# Design review: a minibinder against an Actinomycetes glyoxalase-like protein

The target was a glyoxalase-like domain-containing protein from Actinomycetes.

Target sequence: MAHQTRKTYARVLTNDLKDTVGVLRELVGRDPDFEVTFGRFDIALIGDFCVVAGTDEALDRYRGTVGPVIVADLDATVTLLEGAGAEVTVAPFEGPAGRGFLVRHPDGVEFEYVQFRPELARRVFG

Starting binder sequence: GSDEEKIIILFLILFQLFGFLFEMSAEEAMEKFIDENAFSEEQKEKMRKAYEEVMKELEEDDQ

The predicted pose of the binder on its target:
Amino acid sequence: MAHQTRKTYARVLTNDLKDTVGVLRELVGRDPDFEVTFGRFDIALIGDFCVVAGTDEALDRYRGTVGPVIVADLDATVTLLEGAGAEVTVAPFEGPAGRGFLVRHPDGVEFEYVQFRPELARRVFG
Amino acid sequence: GSDEEKIIILFLILFQLFGFLFEMSAEEAMEKFIDENAFSEEQKEKMRKAYEEVMKELEEDDQ
Repeated sequence: MAHQTRKTYARVLTNDLKDTVGVLRELVGRDPDFEVTFGRFDIALIGDFCVVAGTDEALDRYRGTVGPVIVADLDATVTLLEGAGAEVTVAPFEGPAGRGFLVRHPDGVEFEYVQFRPELARRVFG
Repeated sequence: GSDEEKIIILFLILFQLFGFLFEMSAEEAMEKFIDENAFSEEQKEKMRKAYEEVMKELEEDDQ
């Protein structure tokens, strides 16, 4: 088993979903798995890309964050990273698909980590 | 599963990955998603049922 990481998304922030997804469709070689409008955002999941479109103001908090990175064990990830000198910036939170948290690595880079619920992980990683 | 279940699962993944800035419950977010994507009343009801079934399955396996 891979130690902690199961999948890393590349979050792509843009002001124009259609243009960004158009290029990624050619690069990835297929259509998005999912494309949706939600509130002030347009979002697409395509390959390993998580594309988020909105105004600069809407996107501001996502800027500079790496991931999201899907891990097998969120609590073990927190313990490992804190032991390495990282500082949690958003405490572990529950969501419908699992749990997540944000953490600043010792080098100053902020990451998002997510653990999926067991059944969802089976469907995704199978 | 059904097409509705697949859409629900993808939205739940999206909400988990994206939603640490949202100030609403998953149920509120699902209703908003359904409203904004202009499905028929019949499809809206199918999606609500799919959401209930998916969440039941996900929550049962946690135990």

All structures and outcomes here were computed rather than measured, with each effect judged by comparing predicted interfaces.

## Helix 1 and the contacts around it

Trial 1 made three swaps in the binder's helix 1: I13→V, Q16→A and F18→M. I13 had touched target F116 and L120, Q16 had hydrogen-bonded to the backbone of target A97 and G98, and F18 had sat among target F41, I43, V52 and Y62. The variant was expected to be a far weaker binder than the start, which remained the running best. It had no reliable placement on the target. Alanine cannot make glutamine's side-chain hydrogen bonds, a possible cause, though no swap was isolated.

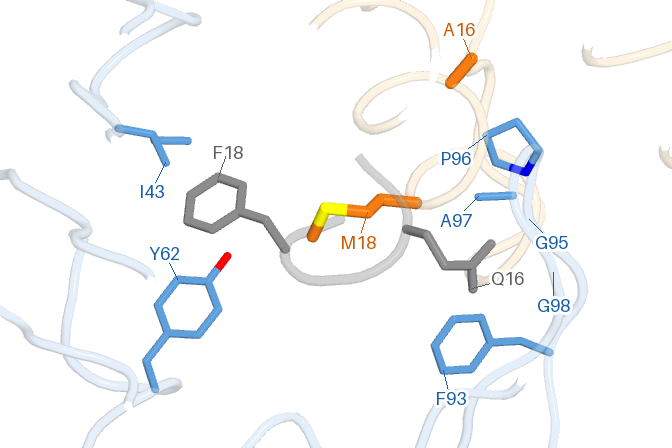
Q16→A and F18→M are overlaid on the earlier pose, with old side chains gray, new ones orange and target residues, including Y62, A97 and G98, blue. The close-ups each come from a single predicted structure, whose polar contacts are dashed; the description keeps to bonds found in a majority of the models.

Trial 2 combined Q16→A with K32→M in helix 2 and L58→I in helix 3. Q16 had met the target's G95–G98 loop, K32 target F38, and L58 target R117, E119 and L120. These swaps were predicted to weaken binding greatly. A16 touched target A97 and F116 without the hydrogen bonds, M32 stayed on target F38, and I58 lost target L120. Binder L12, F22 and M24 also lost contacts, so the damage may have been widespread despite a few gains elsewhere.

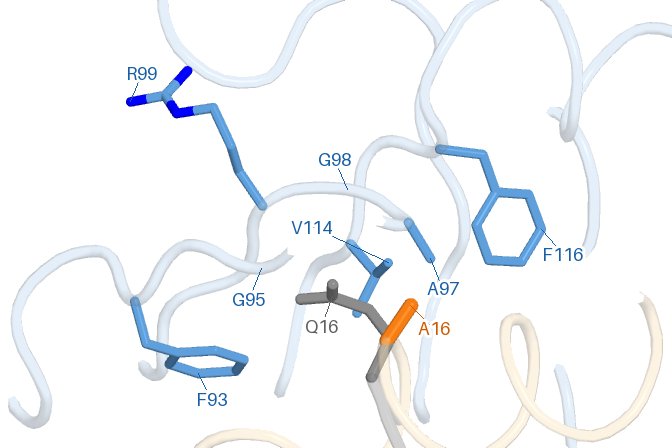
Q16→A is shown with target G95, A97, G98 and F116.

Trial 3 paired L21→H, in the loop after helix 1, with E57→R in helix 3. L21 had rested against target R61 and Y62, while E57 had formed a salt bridge with target R123 close to target E119. The pair was expected to reduce affinity sharply. No dependable pose emerged, but arginine would forfeit that bridge and might repel target R123.

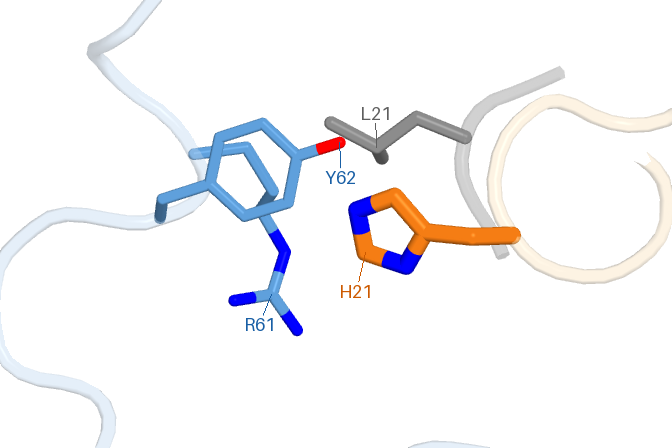
L21→H is overlaid on the earlier pose beside target R61 and Y62.

Trial 4 introduced E36→I in helix 2 and M55→L in helix 3. E36 had touched target F38 and hydrogen-bonded to the backbone of target G39, and M55 had touched target P96. This was expected to hurt considerably. The complex was too uncertain to read, although isoleucine's lack of a hydrogen-bonding side chain may have contributed.

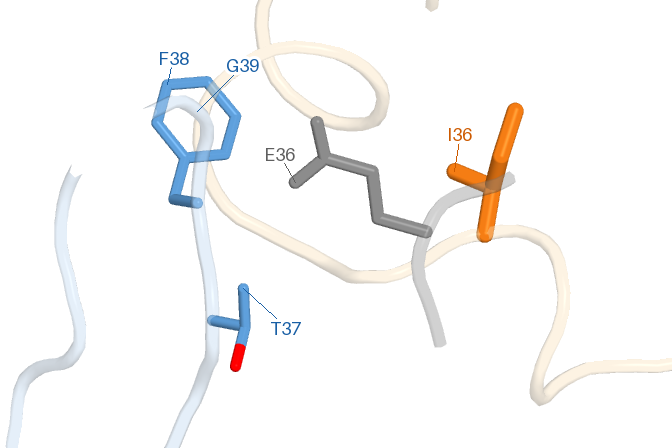
E36→I appears on the earlier pose with target T37, F38 and G39.

## The core: helix 1 and the following loop

In trial 5, L12→Y changed a contact with target P96, and L17→A shortened a side chain that had reached target Y9, P68 and V114. A much weaker binder was expected. Its position could not be settled; alanine may have left a hollow in the interface, or tyrosine may have crowded the target's loop.

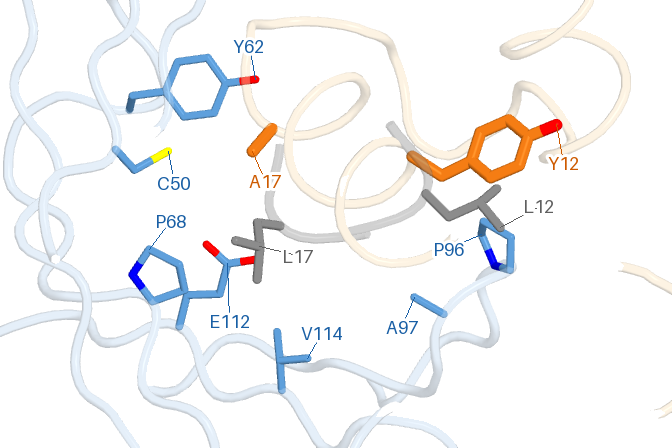
L17→A and L12→Y are laid onto the earlier pose near target P68, P96 and V114.

Trial 6 tried L10→W and F18→R. L10 had lain against target D33 and F34, and F18 in the pocket lined by target F41, I43, V52 and Y62. Together they were predicted to weaken binding severely. There was no trustworthy pose, but burying a charge in that nonpolar pocket was a plausible cost, as was tryptophan's bulk.

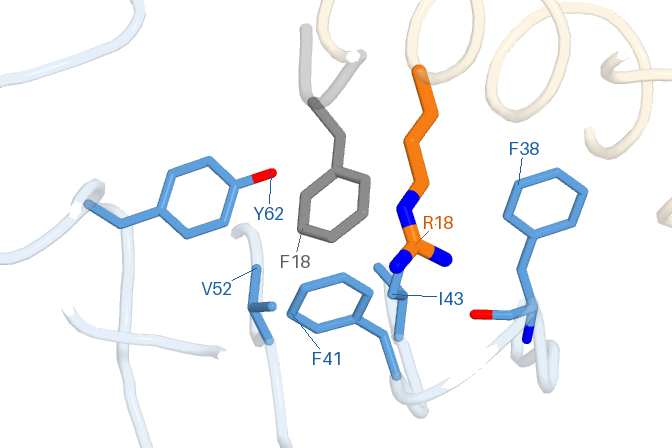
F18→R is set on the earlier pose among target F41, I43, V52 and Y62.

Trial 7 made F11→Y, where the ring had met target F34 and F38, and Q16→M, where the amide had bonded to the backbone of target A97 and G98. The swaps were expected to reduce affinity greatly. Y11 only grazed target F34. M16 spread over more of the target, including F93, V114 and F116, but made no hydrogen bonds. Broader nonpolar contact apparently did not offset the losses at these two positions.

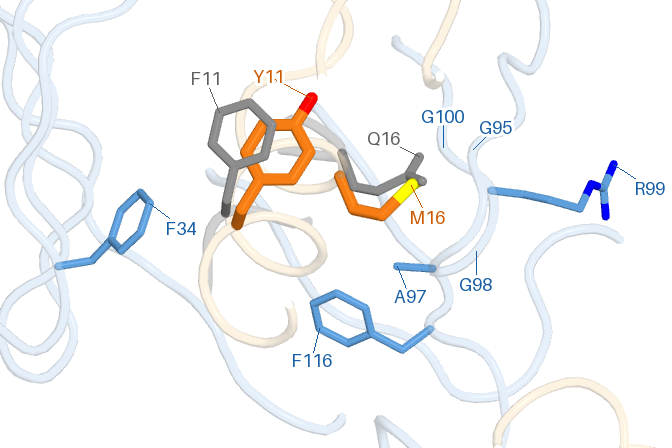
Q16→M and F11→Y are shown with target F34, A97, G98 and F116.

Trial 8 changed two neighbours, Q16→H and L17→S. Q16 had held the target's A97–G98 backbone, and L17 had touched target Y9, P68 and V114. The result was expected to be a far weaker binder, and it could not be placed with confidence. Serine was probably too small and polar for its site, and histidine may not have matched glutamine's bonding geometry.

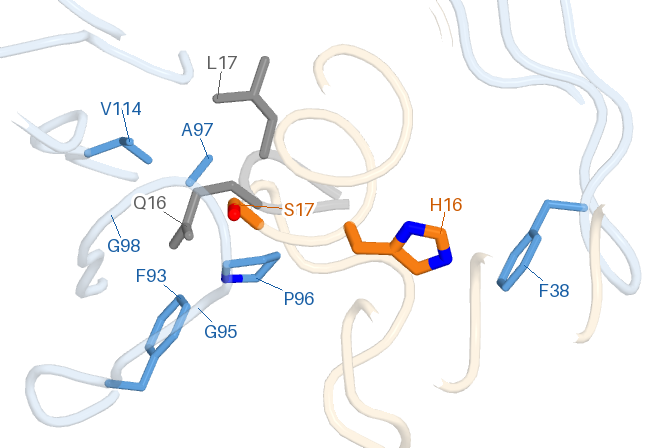
Q16→H and L17→S are overlaid on the earlier pose near target A97, G98 and V114.

Trial 9 replaced two helix 1 rings through F11→R and F15→I. The first had contacted target F34 and F38, the second target P96. This was expected to hurt badly. New contacts could not be established, but aromatic rings stack well against phenylalanine and proline, so either loss could have mattered.

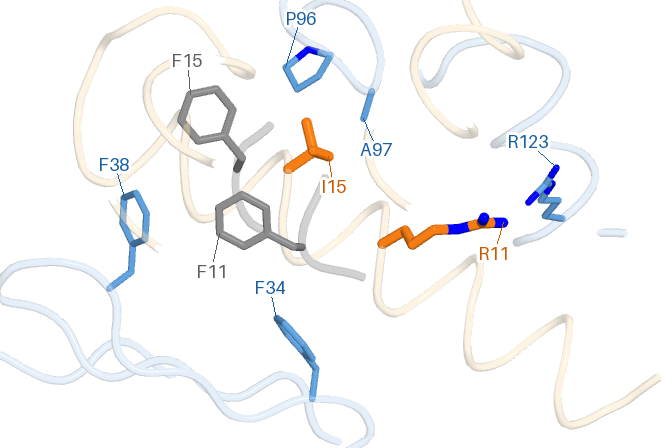
F11→R and F15→I appear on the earlier pose with target F34, F38 and P96.

Trial 10 combined F20→Y in the loop, K32→Y in helix 2 and D61→E in helix 3. F20 had touched target Y62, F93, L102 and E112, K32 had touched target F38, and D61 had bonded to target R122 and the E119 backbone. The set was predicted to weaken binding markedly. Y20 touched only target V90 and F93, Y32 met target F38 and G39, and E61 kept the salt bridge but lost the hydrogen bond. Binder I13, Q16 and L17 also lost contacts, suggesting that the disturbance reached helix 1.

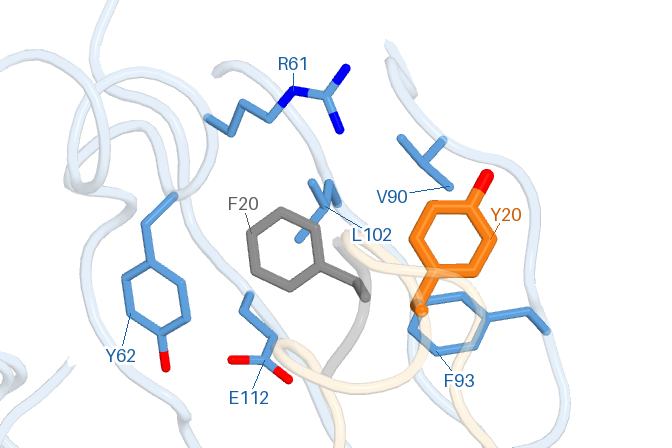
F20→Y is shown with target Y62, V90, F93, L102 and E112.

Trial 11 made L14→I and L17→K. L14 had leaned on target F34 and I43, and L17 on target Y9, P68 and V114. A far weaker binder was expected, with no clear bound arrangement. Lysine's charge may have been costly at a largely nonpolar site, although the altered branching at binder position 14 could have contributed.

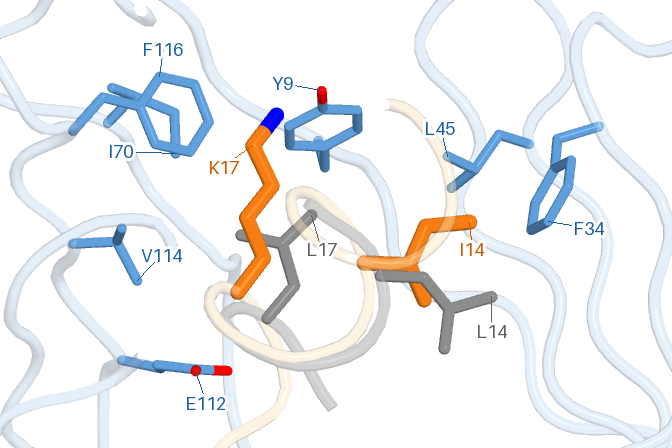
L17→K and L14→I are laid onto the earlier pose near target Y9, F34 and V114.

Trial 12 joined L17→K to F11→L and N37→L. Besides L17's site at target P68, these involved F11's contacts with target F34 and F38, and the faint contact of loop residue N37 with target V36 and T37. The combination was expected to reduce affinity steeply. The pose was again unresolved, and the repeated result cast suspicion on lysine without isolating it.

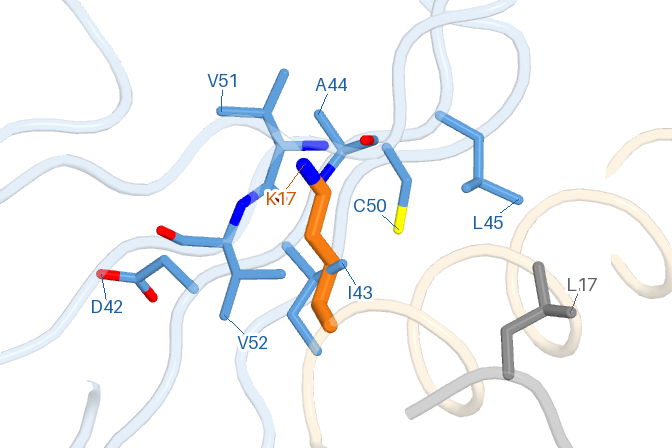
L17→K is set on the earlier pose with target I43, L45, C50 and V52.

## The flanking helices and the Y62 pocket

Trial 13 brought together F18→V and two helix 2 swaps, A29→I and E36→Y. F18 had occupied the pocket at target Y62, while A29 and E36 had touched target F38, with E36 also bonding to target G39. These were predicted to weaken binding greatly. No reliable contacts were available to explain it; valine may have been too short, or the larger helix 2 residues may have crowded target F38.

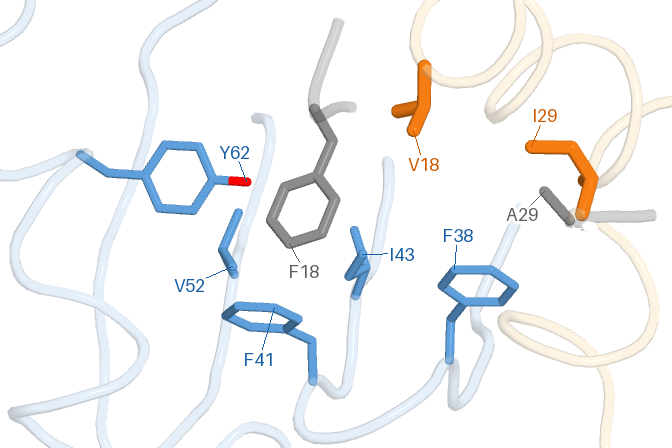
F18→V and A29→I are overlaid on the earlier pose with target F38, I43 and Y62.

Trial 14 made L21→N, L58→F and D61→Y. L21 had touched target R61 and Y62, L58 had lain along target R117, E119 and L120, and D61 had paired with target R122. The swaps were expected to hurt a great deal. The binder's placement was uncertain, but losing the acid opposite target R122 was one possible cause.

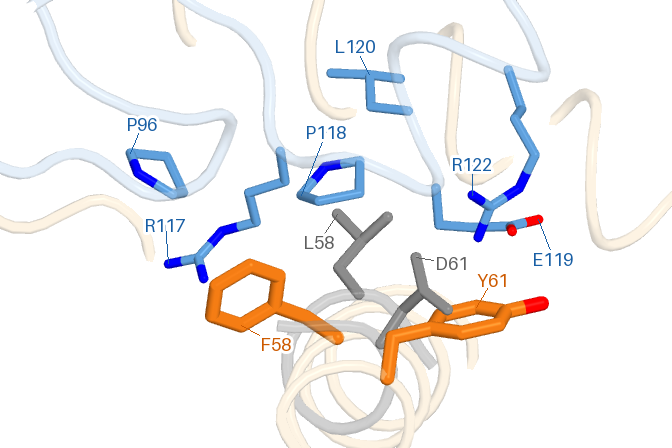
L58→F and D61→Y appear on the earlier pose near target R117, E119, L120 and R122.

Trial 15 made L17→I and F18→M at the end of helix 1. L17 had touched target Y9, P68 and V114, and F18 target F41, I43, V52 and Y62. The pair was predicted to strengthen binding, and both swaps entered the running best. I17 met target C50 and P68. M18 lost target F41 but kept the other pocket contacts and its backbone hydrogen bond to target Y62. Binder N37 also settled against target V36 and T37, and binder D62 against target R117. Reshaping these side chains while keeping them sizeable and nonpolar may have improved the fit. Neither could be credited alone, but F18→M now looked a less likely cause of the loss in trial 1.

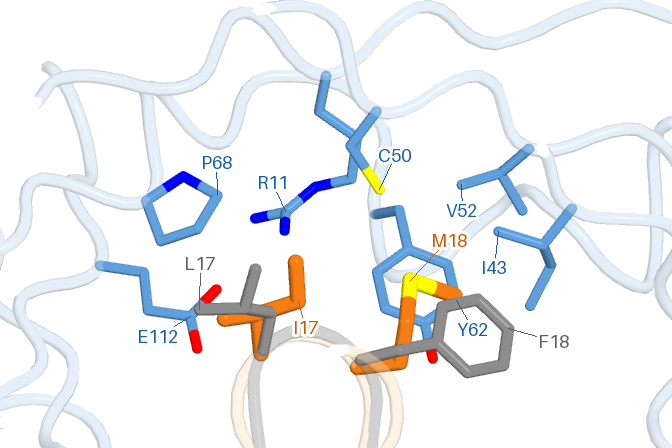
L17→I and F18→M are shown with target I43, C50, V52, Y62 and P68.

## The target's F34–F38 strand

Trial 16 added L10→V, E36→R and L58→V to the new running best. L10 had touched target D33 and F34, E36 target F38 and G39, and L58 target R117, E119 and L120. This variant was expected to be a much weaker binder. It lacked a credible pose; the shorter valines may have lost reach, and arginine may have disrupted the bond to target G39.

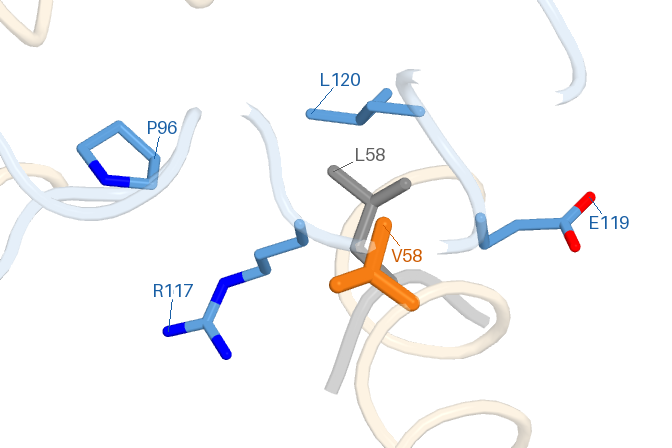
L58→V is shown with target R117, E119 and L120.

Trial 17 tried L10→Q and I13→V, whose original residues had touched target D33 and F34, and target F116 and L120, respectively. The swaps were expected to reduce affinity. Q10 kept only target F34, while V13 retained its partners. Despite gains elsewhere, binder F11 lost target F38, and binder L12 and F15 lost target P96, suggesting that helix 1 sat less snugly.

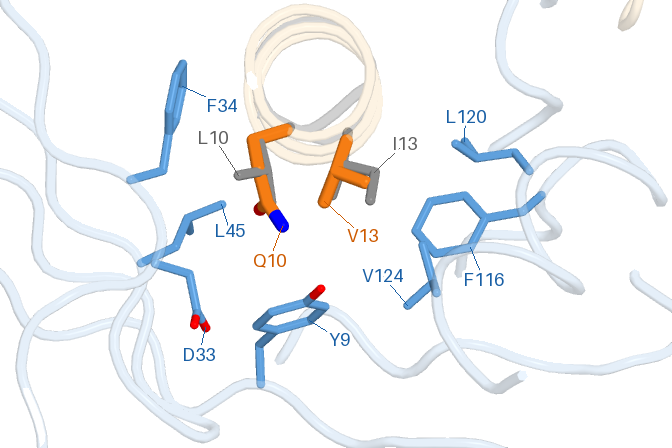
I13→V and L10→Q are shown with target D33, F34, F116 and L120.

Trial 18 made G1→M at the N-terminus, L21→G in the loop and F33→M in helix 2. G1 had had no consistent partner, L21 had touched target R61 and Y62, and F33 target F34, V36 and F38. The set was expected to enhance affinity, and all three swaps joined the running best. M1 only brushed target R123, G21 made no lasting contact, and M33 kept target V36 and F38. Binder F20 now reached target F38 and F41, and binder I7 met target F34, while binder Q16 lost some loop contacts, including its hydrogen bond to target A97. Glycine's flexibility may have let the binder's loop rearrange, though no swap was tested alone.

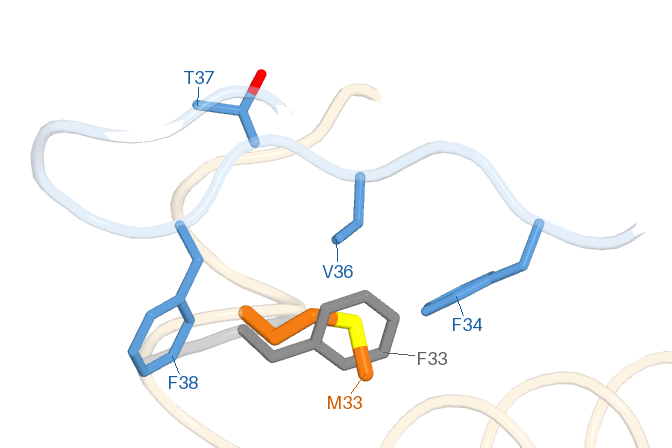
F33→M is shown with target F34, V36, T37 and F38.

## The whole interface

The overall best design came from trial 18 and carried G1→M, L17→I, F18→M, L21→G and F33→M. It was expected to be a far stronger binder than the start, and its interface was predicted with confidence.

Final binder sequence: MSDEEKIIILFLILFQIMGFGFEMSAEEAMEKMIDENAFSEEQKEKMRKAYEEVMKELEEDDQ

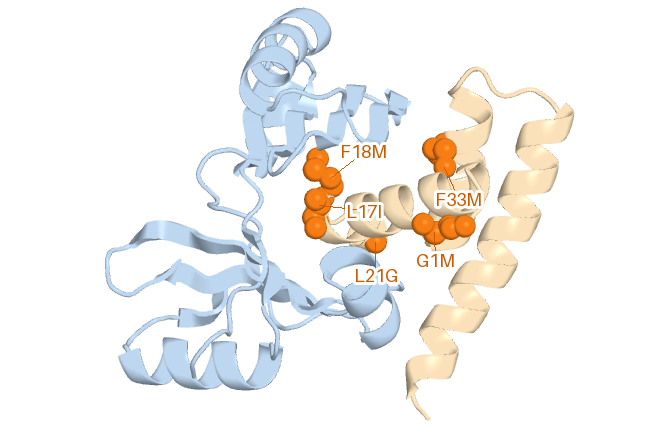
The final complex shows the target in pale blue and the binder in pale orange, with side chains that differ from the start as orange spheres.

The predictions favored a largely hydrophobic helix 1, with aliphatic side chains at binder positions 10, 13 and 14, and phenylalanines at 11 and 15 facing the target's F34–F38 strand and P96, respectively. Positions 17 and 18 did best with medium-sized nonpolar residues: isoleucine against target C50 and P68, and methionine against target I43, V52 and Y62. The polar exception was binder Q16, which kept its hydrogen bond to the target's G98 backbone; every variant replacing it was predicted to bind far more weakly.

Around that core, the predictions favored a binder loop with glycine at 21, F20 against target F38, F41 and I43, and F22 against target F93. Binder M33 covered target V36 and F38, and binder L58 met target E119 and L120. Acidic residues suited the rim, where binder E23, E57, D61 and D62 paired with target R61, R123, R122 and R117, respectively, and binder E36 bonded to target G39.

The predictions disfavored variants with a positive charge at binder position 11, 17 or 18, a small residue at 17, or a replacement for Q16, E36 or L58. Because every trial combined swaps, these preferences remained inferences about the individual positions.